Interviewer: The target is a bacterial phage gp6-like head-tail connector protein, with this sequence: MAEPLTLTEVKEYLRIDGEEENALLTALLSAAISHSENYLQAPLPSETPTPVKQALLILIGHFYEQRMGEDIPNVVYVLLSPYRAHLW

The starting minibinder is: SLSDEELEELAEELIELIRNGASYEELAALFRRYGIDEENDGDFRTAVAISFAAALTGDYRRPFEILRKSKTVSPRIKRLAEAILAR

In silico complex, binder last:
Amino acid sequence: MAEPLTLTEVKEYLRIDGEEENALLTALLSAAISHSENYLQAPLPSETPTPVKQALLILIGHFYEQRMGEDIPNVVYVLLSPYRAHLW
Amino acid sequence: SLSDEELEELAEELIELIRNGASYEELAALFRRYGIDEENDGDFRTAVAISFAAALTGDYRRPFEILRKSKTVSPRIKRLAEAILAR
Repeated sequence: MAEPLTLTEVKEYLRIDGEEENALLTALLSAAISHSENYLQAPLPSETPTPVKQALLILIGHFYEQRMGEDIPNVVYVLLSPYRAHLW
Repeated sequence: SLSDEELEELAEELIELIRNGASYEELAALFRRYGIDEENDGDFRTAVAISFAAALTGDYRRPFEILRKSKTVSPRIKRLAEAILAR
């Protein structure tokens, strides 16, 4: 429950079989979480909402399939935006 | 394969590129100069993906720690992770 995504969920999204890339995918998930928390300026919600899970998956796919130096898809930030911290 | 000296040079250049927020193309070009290229597709994909994520997030040590601890990454990738983390 503390983990926002399982490695199985990541592999299903990317259509990856086998365990050869488990370390890579784990590292990319860690980076996706860090990037998302930087944008939110807060830890991820304790029970990860579906839009946040989708943003993480898109980020991981972006890192995993990066070609041509493309920017992170704007939809990542659209999905994360409702969860941004209101720091007062 | 990379000599120890070449690996240390690669690690130094990579850290500098990550610190400067290098583009995907700059990172890919670095790896290609050191022989990590599309002939070793899994190593290239791993190296570029992790480095690009590191350049964007500011948390480059943790991704490379995960690679160092892995039992399934190639020896070339593990050596790279060790070189990065030693610095």

Designer: All the structures and binding changes we discuss are a model's predictions, and none is an experimental observation.

Interviewer: The first mutant pairs Arg45Thr with Ile66Tyr. Binder Arg45 rests against target Tyr64, and binder Ile66 against target Thr26 and Ala27. What happens?

Designer: It badly underperforms the starting design in silico, and the model cannot place it reliably on the target. Threonine may lack arginine's reach, or tyrosine may be too bulky, but their effects cannot be separated. The starting sequence remains the working design.

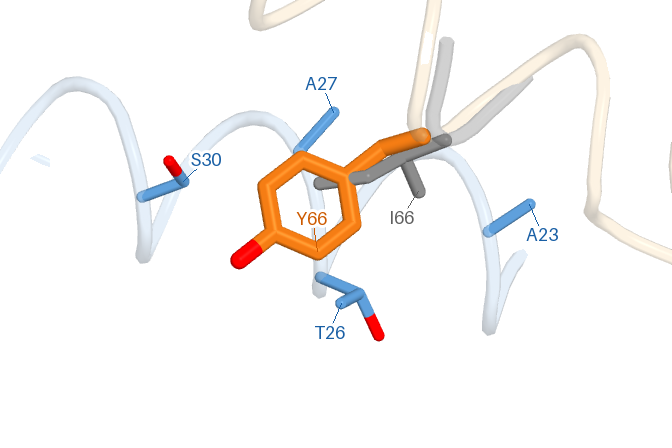
Ile66Tyr laid onto the earlier pose near target Thr26 and Ala27, with the old side chain gray, the new one orange and target residues blue. Dashes in these pictures mark polar contacts in a single prediction; the text follows the consensus of the predictions, so the two can differ.

Interviewer: What about Leu67Ile? That leucine, in the binder's fourth helix, touches target Ala23.

Designer: Predicted binding is essentially unchanged, so leucine stays. Isoleucine keeps Ala23 and adds target Ala27, while binder Ile50 loses target Ala27 and Leu28. The gain and losses may cancel.

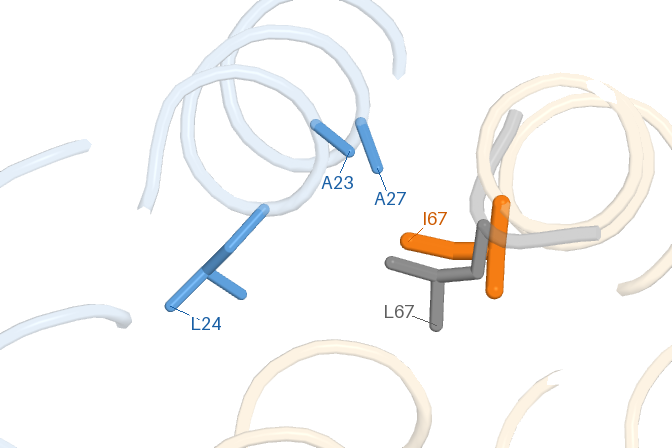
Leu67Ile beside target Ala23, Leu24 and Ala27.

Interviewer: Next come Glu25Gln, Ala49Asp and Ala53Leu together. Binder Glu25 hydrogen-bonds to the backbone of target Gly69. Ala49 grazes target Leu24, Leu28, Phe63 and Gln66, and Ala53 sits against that phenylalanine.

Designer: The combination is computed to be unfavorable and is dropped. With no dependable pose, I can only suggest causes: aspartate brings a charge to a largely hydrophobic patch, leucine needs more room, and glutamine may accept the hydrogen bond less well.

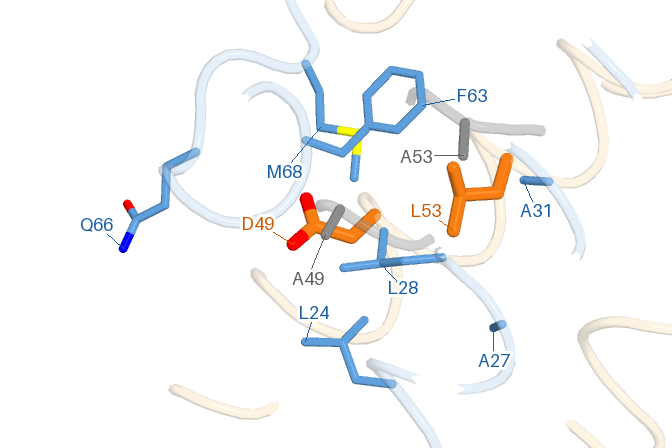
Ala53Leu and Ala49Asp near target Leu24, Leu28, Phe63 and Gln66.

Interviewer: And Pro63Gln? This proline in the binder's fourth helix only brushes target Ala27.

Designer: It is predicted to improve binding greatly and becomes the working design. Glutamine lies along target Ala27, Ser30 and Ala31 and hydrogen-bonds to the serine. Its methylene groups probably suit the small alanines, while its amide offers a polar partner that proline's ring cannot.

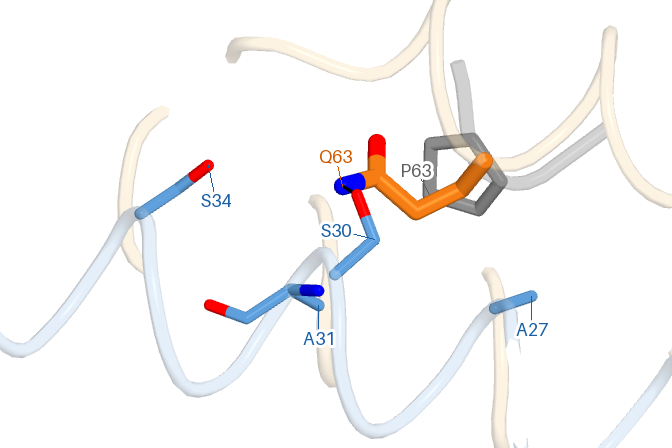
Pro63Gln alongside target Ala27, Ser30 and Ala31.

Interviewer: How does Leu56Met fare? In the binder's third helix, Leu56 contacts target His35, Phe63 and Ile72.

Designer: By the model, this mutant is far less likely to bind, and leucine is retained. Methionine keeps His35 but trades Phe63 and Ile72 for target Ala31 and Ser34. Binder Ile50, Ala53 and Thr57 also lose their contacts with target Leu24, Phe63 and His35, respectively, though Ala53 gains target Ala31. The unbranched chain seems to settle away from the hydrophobic patch and unsettle its neighbors.

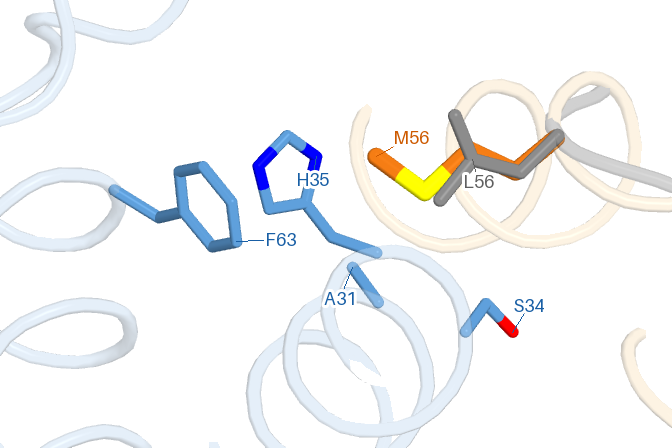
Leu56Met near target Ala31, Ser34, His35 and Phe63, with the old binder laid onto the new pose.

Interviewer: Take Ile50Met with Leu67Arg. Binder Ile50 covers target Leu24 and Ala27, and Leu67 meets target Ala23.

Designer: The pair is predicted to impair binding severely, with no trustworthy pose, so neither is kept. These target residues are nonpolar, and a charged arginine or a more flexible methionine could fit them poorly.

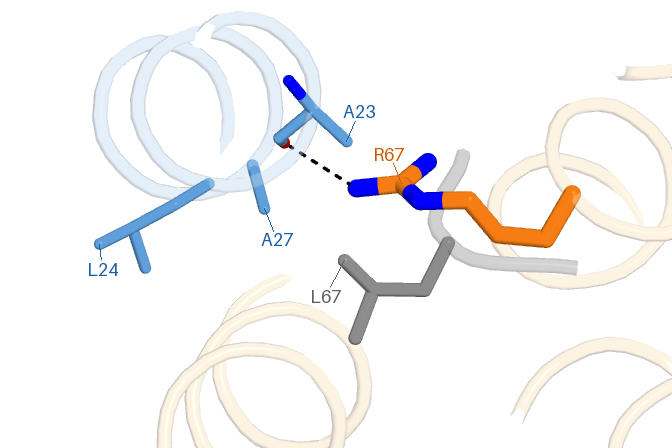
Leu67Arg next to target Ala23, Leu24 and Ala27.

Interviewer: Now Arg45Ile and Ile66Leu. In the working design, binder Arg45 forms a salt bridge with target Glu21 and a hydrogen bond to the backbone of target Tyr64. Binder Ile66 lies on target Ala23, Thr26 and Ala27.

Designer: That is computed to be strongly unfavorable, and the binding geometry is uncertain, so the working design stands. An isoleucine side chain can make neither of arginine's polar interactions, which is a plausible cause. However, both mutants that replace Arg45 also change Ile66, so either position could be responsible.

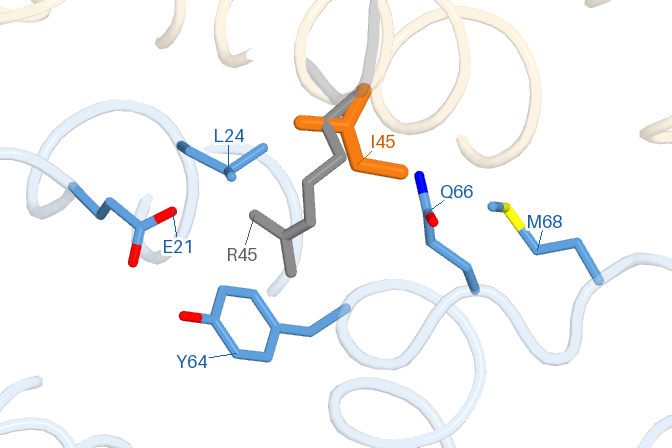
Arg45Ile laid onto the earlier pose near target Glu21 and Tyr64.

Interviewer: What of Tyr24Phe with Gln63Pro? Binder Tyr24, in the second helix, leans on target Met68, and binder Gln63 has its contacts with target Ala27, Ser30 and Ala31.

Designer: This mutant underperforms in silico and is set aside. Phenylalanine keeps Met68 and adds target Gln66, but proline only skims Ala27 and loses the hydrogen bond to Ser30. Since Pro63Gln alone is predicted to help so much, reversing it is the likelier cause.

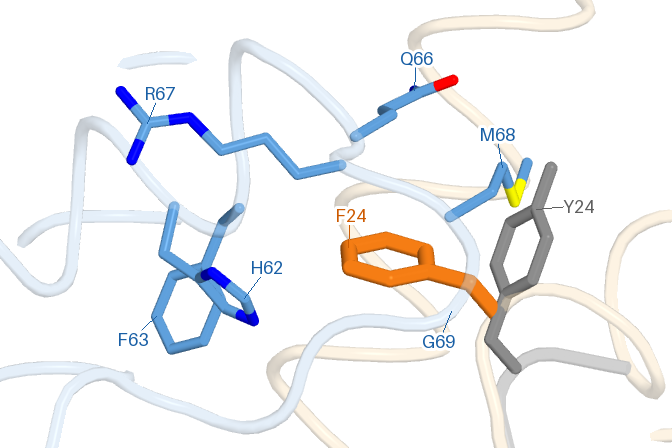
Tyr24Phe beside target Gln66, Arg67 and Met68.

Interviewer: And Ala53Val alone, where the binder's alanine faces target Phe63?

Designer: The model predicts a large loss of binding, so alanine stays. Valine touches target Leu28 and Ala31 as well as Phe63, and binder Thr57 gains Ala31. Yet binder Phe52 loses target Phe63, Leu56 loses target Ile72, and Gln63 loses target Ala31. I infer that the helices fit closely here, and extra bulk shifts the surrounding side chains off their partners.

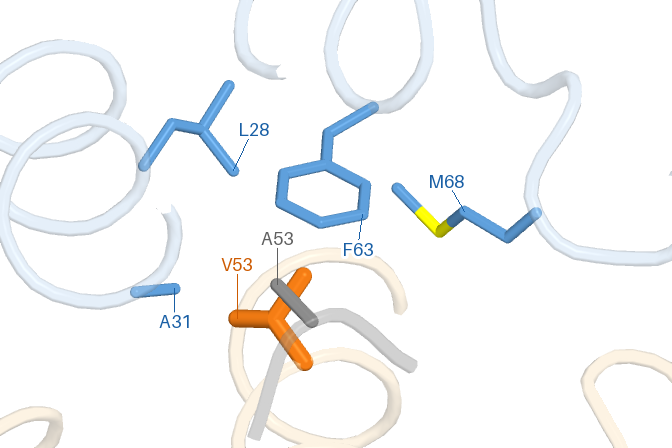
Ala53Val among target Leu28, Ala31 and Phe63.

Interviewer: Then Leu56Val, replacing the binder leucine that spans target His35, Phe63 and Ile72?

Designer: It is less likely to bind, by the model, and is not carried forward. Valine holds His35 and Phe63 but falls short of Ile72, while binder Thr57 shifts from target Ser34 to Ala31. Both valine and methionine lose Ile72, suggesting that leucine's length and branching matter together.

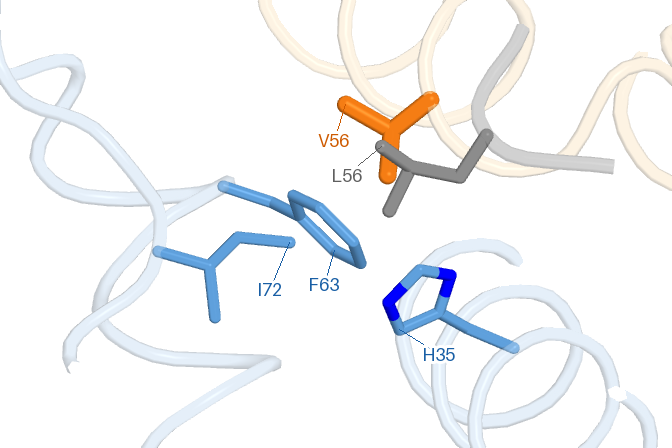
Leu56Val with target His35, Phe63 and Ile72.

Interviewer: How about Leu67Phe, at the binder's contact with target Ala23?

Designer: It underperforms by a wide margin in silico and is rejected. No convincing pose emerges, so contacts cannot explain the result. Given that isoleucine is tolerated, the site may accept a medium aliphatic side chain but lack room for a ring.

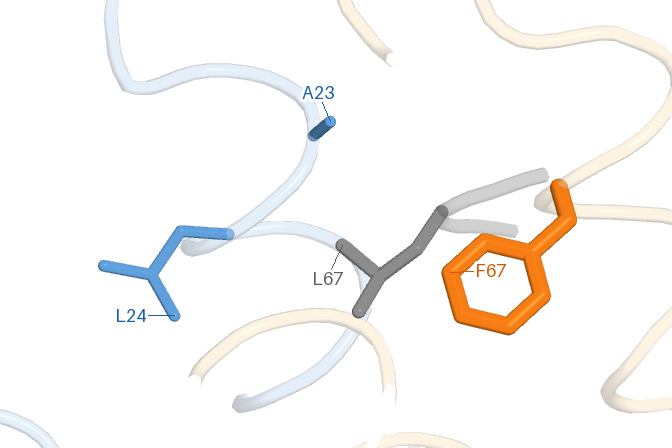
Leu67Phe near target Ala23 and Leu24.

Interviewer: Consider Phe52Arg with Ala53Met. Both original binder residues press against target Phe63.

Designer: Together they are computed to be highly unfavorable, and both are discarded. Arginine leaves Phe63 and just grazes target Met68. Methionine contacts target Leu28, Ala31 and Phe63, and binder Thr57 gains Ala31, much as with valine at 53. Crowding, the lost aromatic contact or both could be responsible.

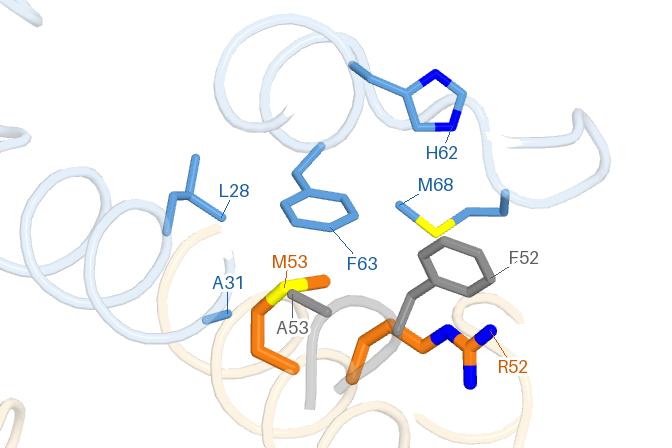
Ala53Met and Phe52Arg around target Leu28, Ala31, Phe63 and Met68.

Interviewer: And Phe52Ile with Ala53Ile, at those same neighbors of target Phe63?

Designer: Predicted binding drops sharply, and the model finds no reliable arrangement, so nothing carries over. Isoleucine branches next to the backbone, as valine does, and may crowd position 53 similarly. Removing the ring at 52 could also contribute.

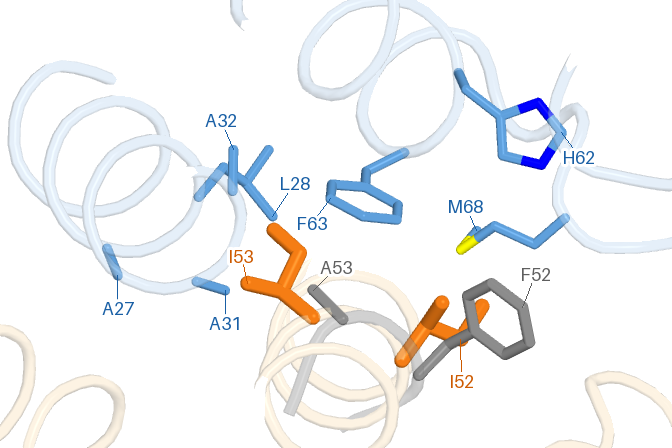
Ala53Ile and Phe52Ile laid onto the earlier pose near target Leu28, Ala31 and Phe63.

Interviewer: Next is Ala53Gln with Arg62Leu. Binder Ala53 contacts target Phe63, while binder Arg62 makes only glancing contact with target Ser30.

Designer: The model rates it much less likely to bind and gives no credible pose, leaving the working design unchanged. Glutamine would put a larger, polar group into a tight hydrophobic space. That fits the other results at 53, though the effect of Arg62Leu is unresolved.

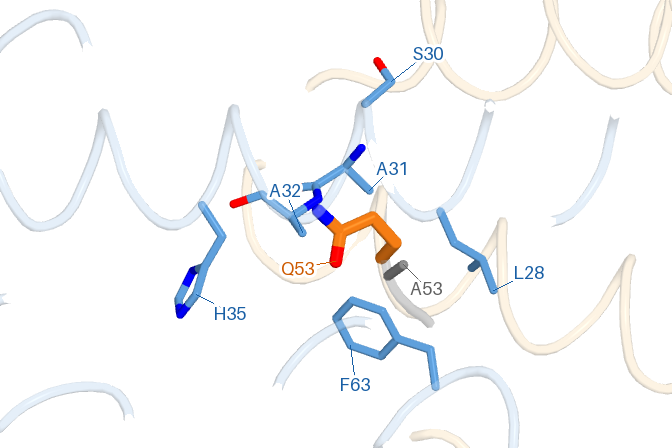
Ala53Gln laid onto the earlier pose near target Leu28, Ala31 and Phe63.

Interviewer: What about Ala49Leu with Phe52His? Binder Ala49 lightly touches target Leu24, Leu28 and Phe63, and Phe52 rests on that phenylalanine.

Designer: This mutant outperforms the working design in silico and replaces it. Leucine packs against target Leu24 and Gln66, while histidine maintains the contact with Phe63. Position 49 apparently has space to fill, and histidine preserves a flat aromatic ring at 52. Neither substitution can be credited alone.

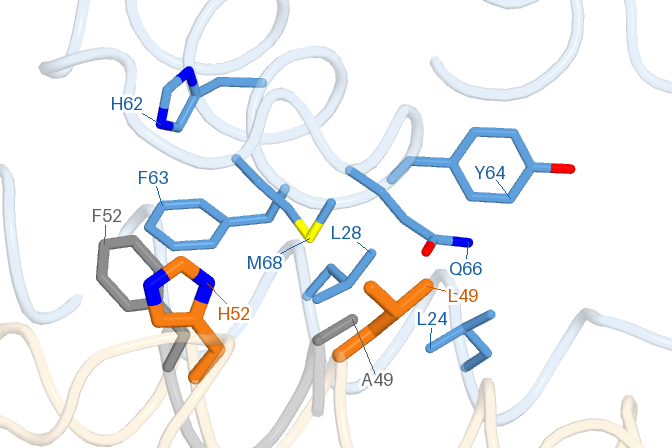
Ala49Leu and Phe52His near target Leu24, Phe63 and Gln66.

Interviewer: Now Tyr24Phe, Gly42Leu and Leu49Asn. Binder Tyr24 contacts target Gln66 and Met68 and hydrogen-bonds to the glutamine. Gly42 has no consistent partner, and Leu49 lies against target Leu24 and Gln66.

Designer: They are predicted to improve binding, and all enter the working design. Phenylalanine gives up the hydrogen bond but spreads across target Gln66, Arg67 and Met68. Leu42 reaches target Glu20, and Asn49 both contacts target Phe63 and hydrogen-bonds to its backbone. Binder Glu25 also regains its hydrogen bond to the backbone of target Gly69, and Leu67 its contact with target Ala23. Broader coverage of the target's loops and asparagine's backbone bond may both help, but their shares are unknown.

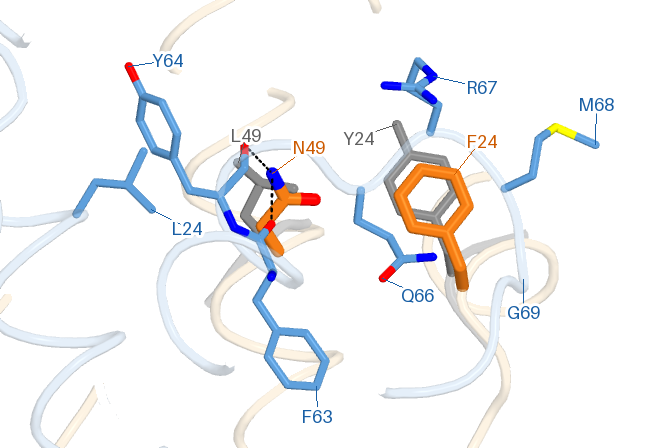
Leu49Asn and Tyr24Phe beside target Phe63, Gln66, Arg67 and Met68.

Interviewer: And Asn49Ile with Ala53Ile? Both binder residues touch target Phe63, and the asparagine also bonds to its backbone.

Designer: The pair is predicted to impair binding substantially and is not adopted. Ile49 lacks that hydrogen bond and contacts target Leu24, Gln66 and Met68, while Ile53 contacts target Ala31, Phe63 and Met68. Binder His52 and Leu56 also pick up Met68, but Phe24 loses target Arg67 and Met68, and Glu25 loses its bond to target Gly69. The loop seems to shift against the binder. Since leucine is accommodated at 49, I suspect the bulk at 53, although the lost asparagine may matter too.

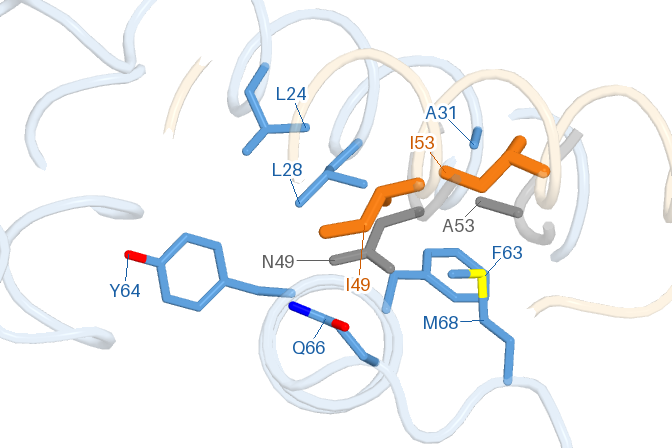
Asn49Ile and Ala53Ile among target Leu24, Ala31, Phe63, Gln66 and Met68.

Interviewer: Which design comes out best overall?

Designer: The one carrying Tyr24Phe, Gly42Leu, Ala49Asn, Phe52His and Pro63Gln. It far outperforms the start in silico, and the model is confident of its interface. Its sequence is: SLSDEELEELAEELIELIRNGASFEELAALFRRYGIDEENDLDFRTAVNISHAAALTGDYRRQFEILRKSKTVSPRIKRLAEAILAR

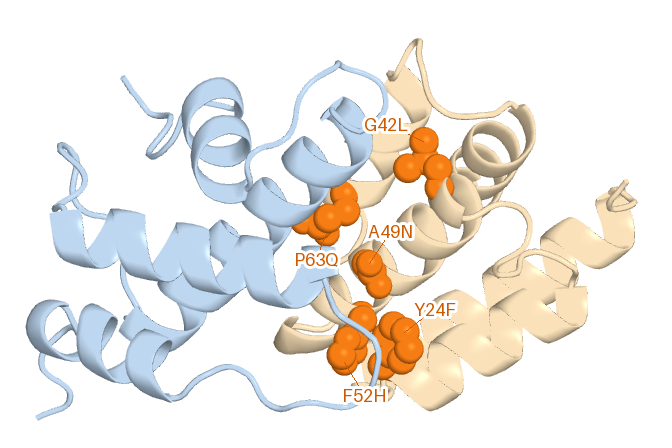
The final complex, with the target pale blue, the binder pale orange and side chains that differ from the start shown as orange spheres.

Interviewer: What does this target want from a binder?

Designer: The predictions favor a close fit around target Phe63. On the binder, that means a small alanine at 53, a ring such as histidine at 52, and leucine at 56 to reach target His35 and Ile72 too. Position 49 accommodates leucine or an asparagine that bonds to the target backbone.

Along the target helix from Ala23 to His35, the best-supported choice is binder Gln63, hydrogen-bonded to target Ser30. Around it, the favored design keeps aliphatic side chains at 50, 66 and 67, with Thr57 against target Ser34 and His35.

At the target's loops, it places binder Phe24 across Gln66 to Met68, Glu25 at the backbone of Gly69, Leu42 against Glu20, and Arg45 in a salt bridge with Glu21. These choices are less certain, because those binder positions only change alongside others.

The predictions argue against enlarging binder Ala53, putting methionine or valine at 56, phenylalanine at 67, or proline at 63. A side chain that gains contacts of its own can still be unfavorable in the model when its neighbors lose theirs.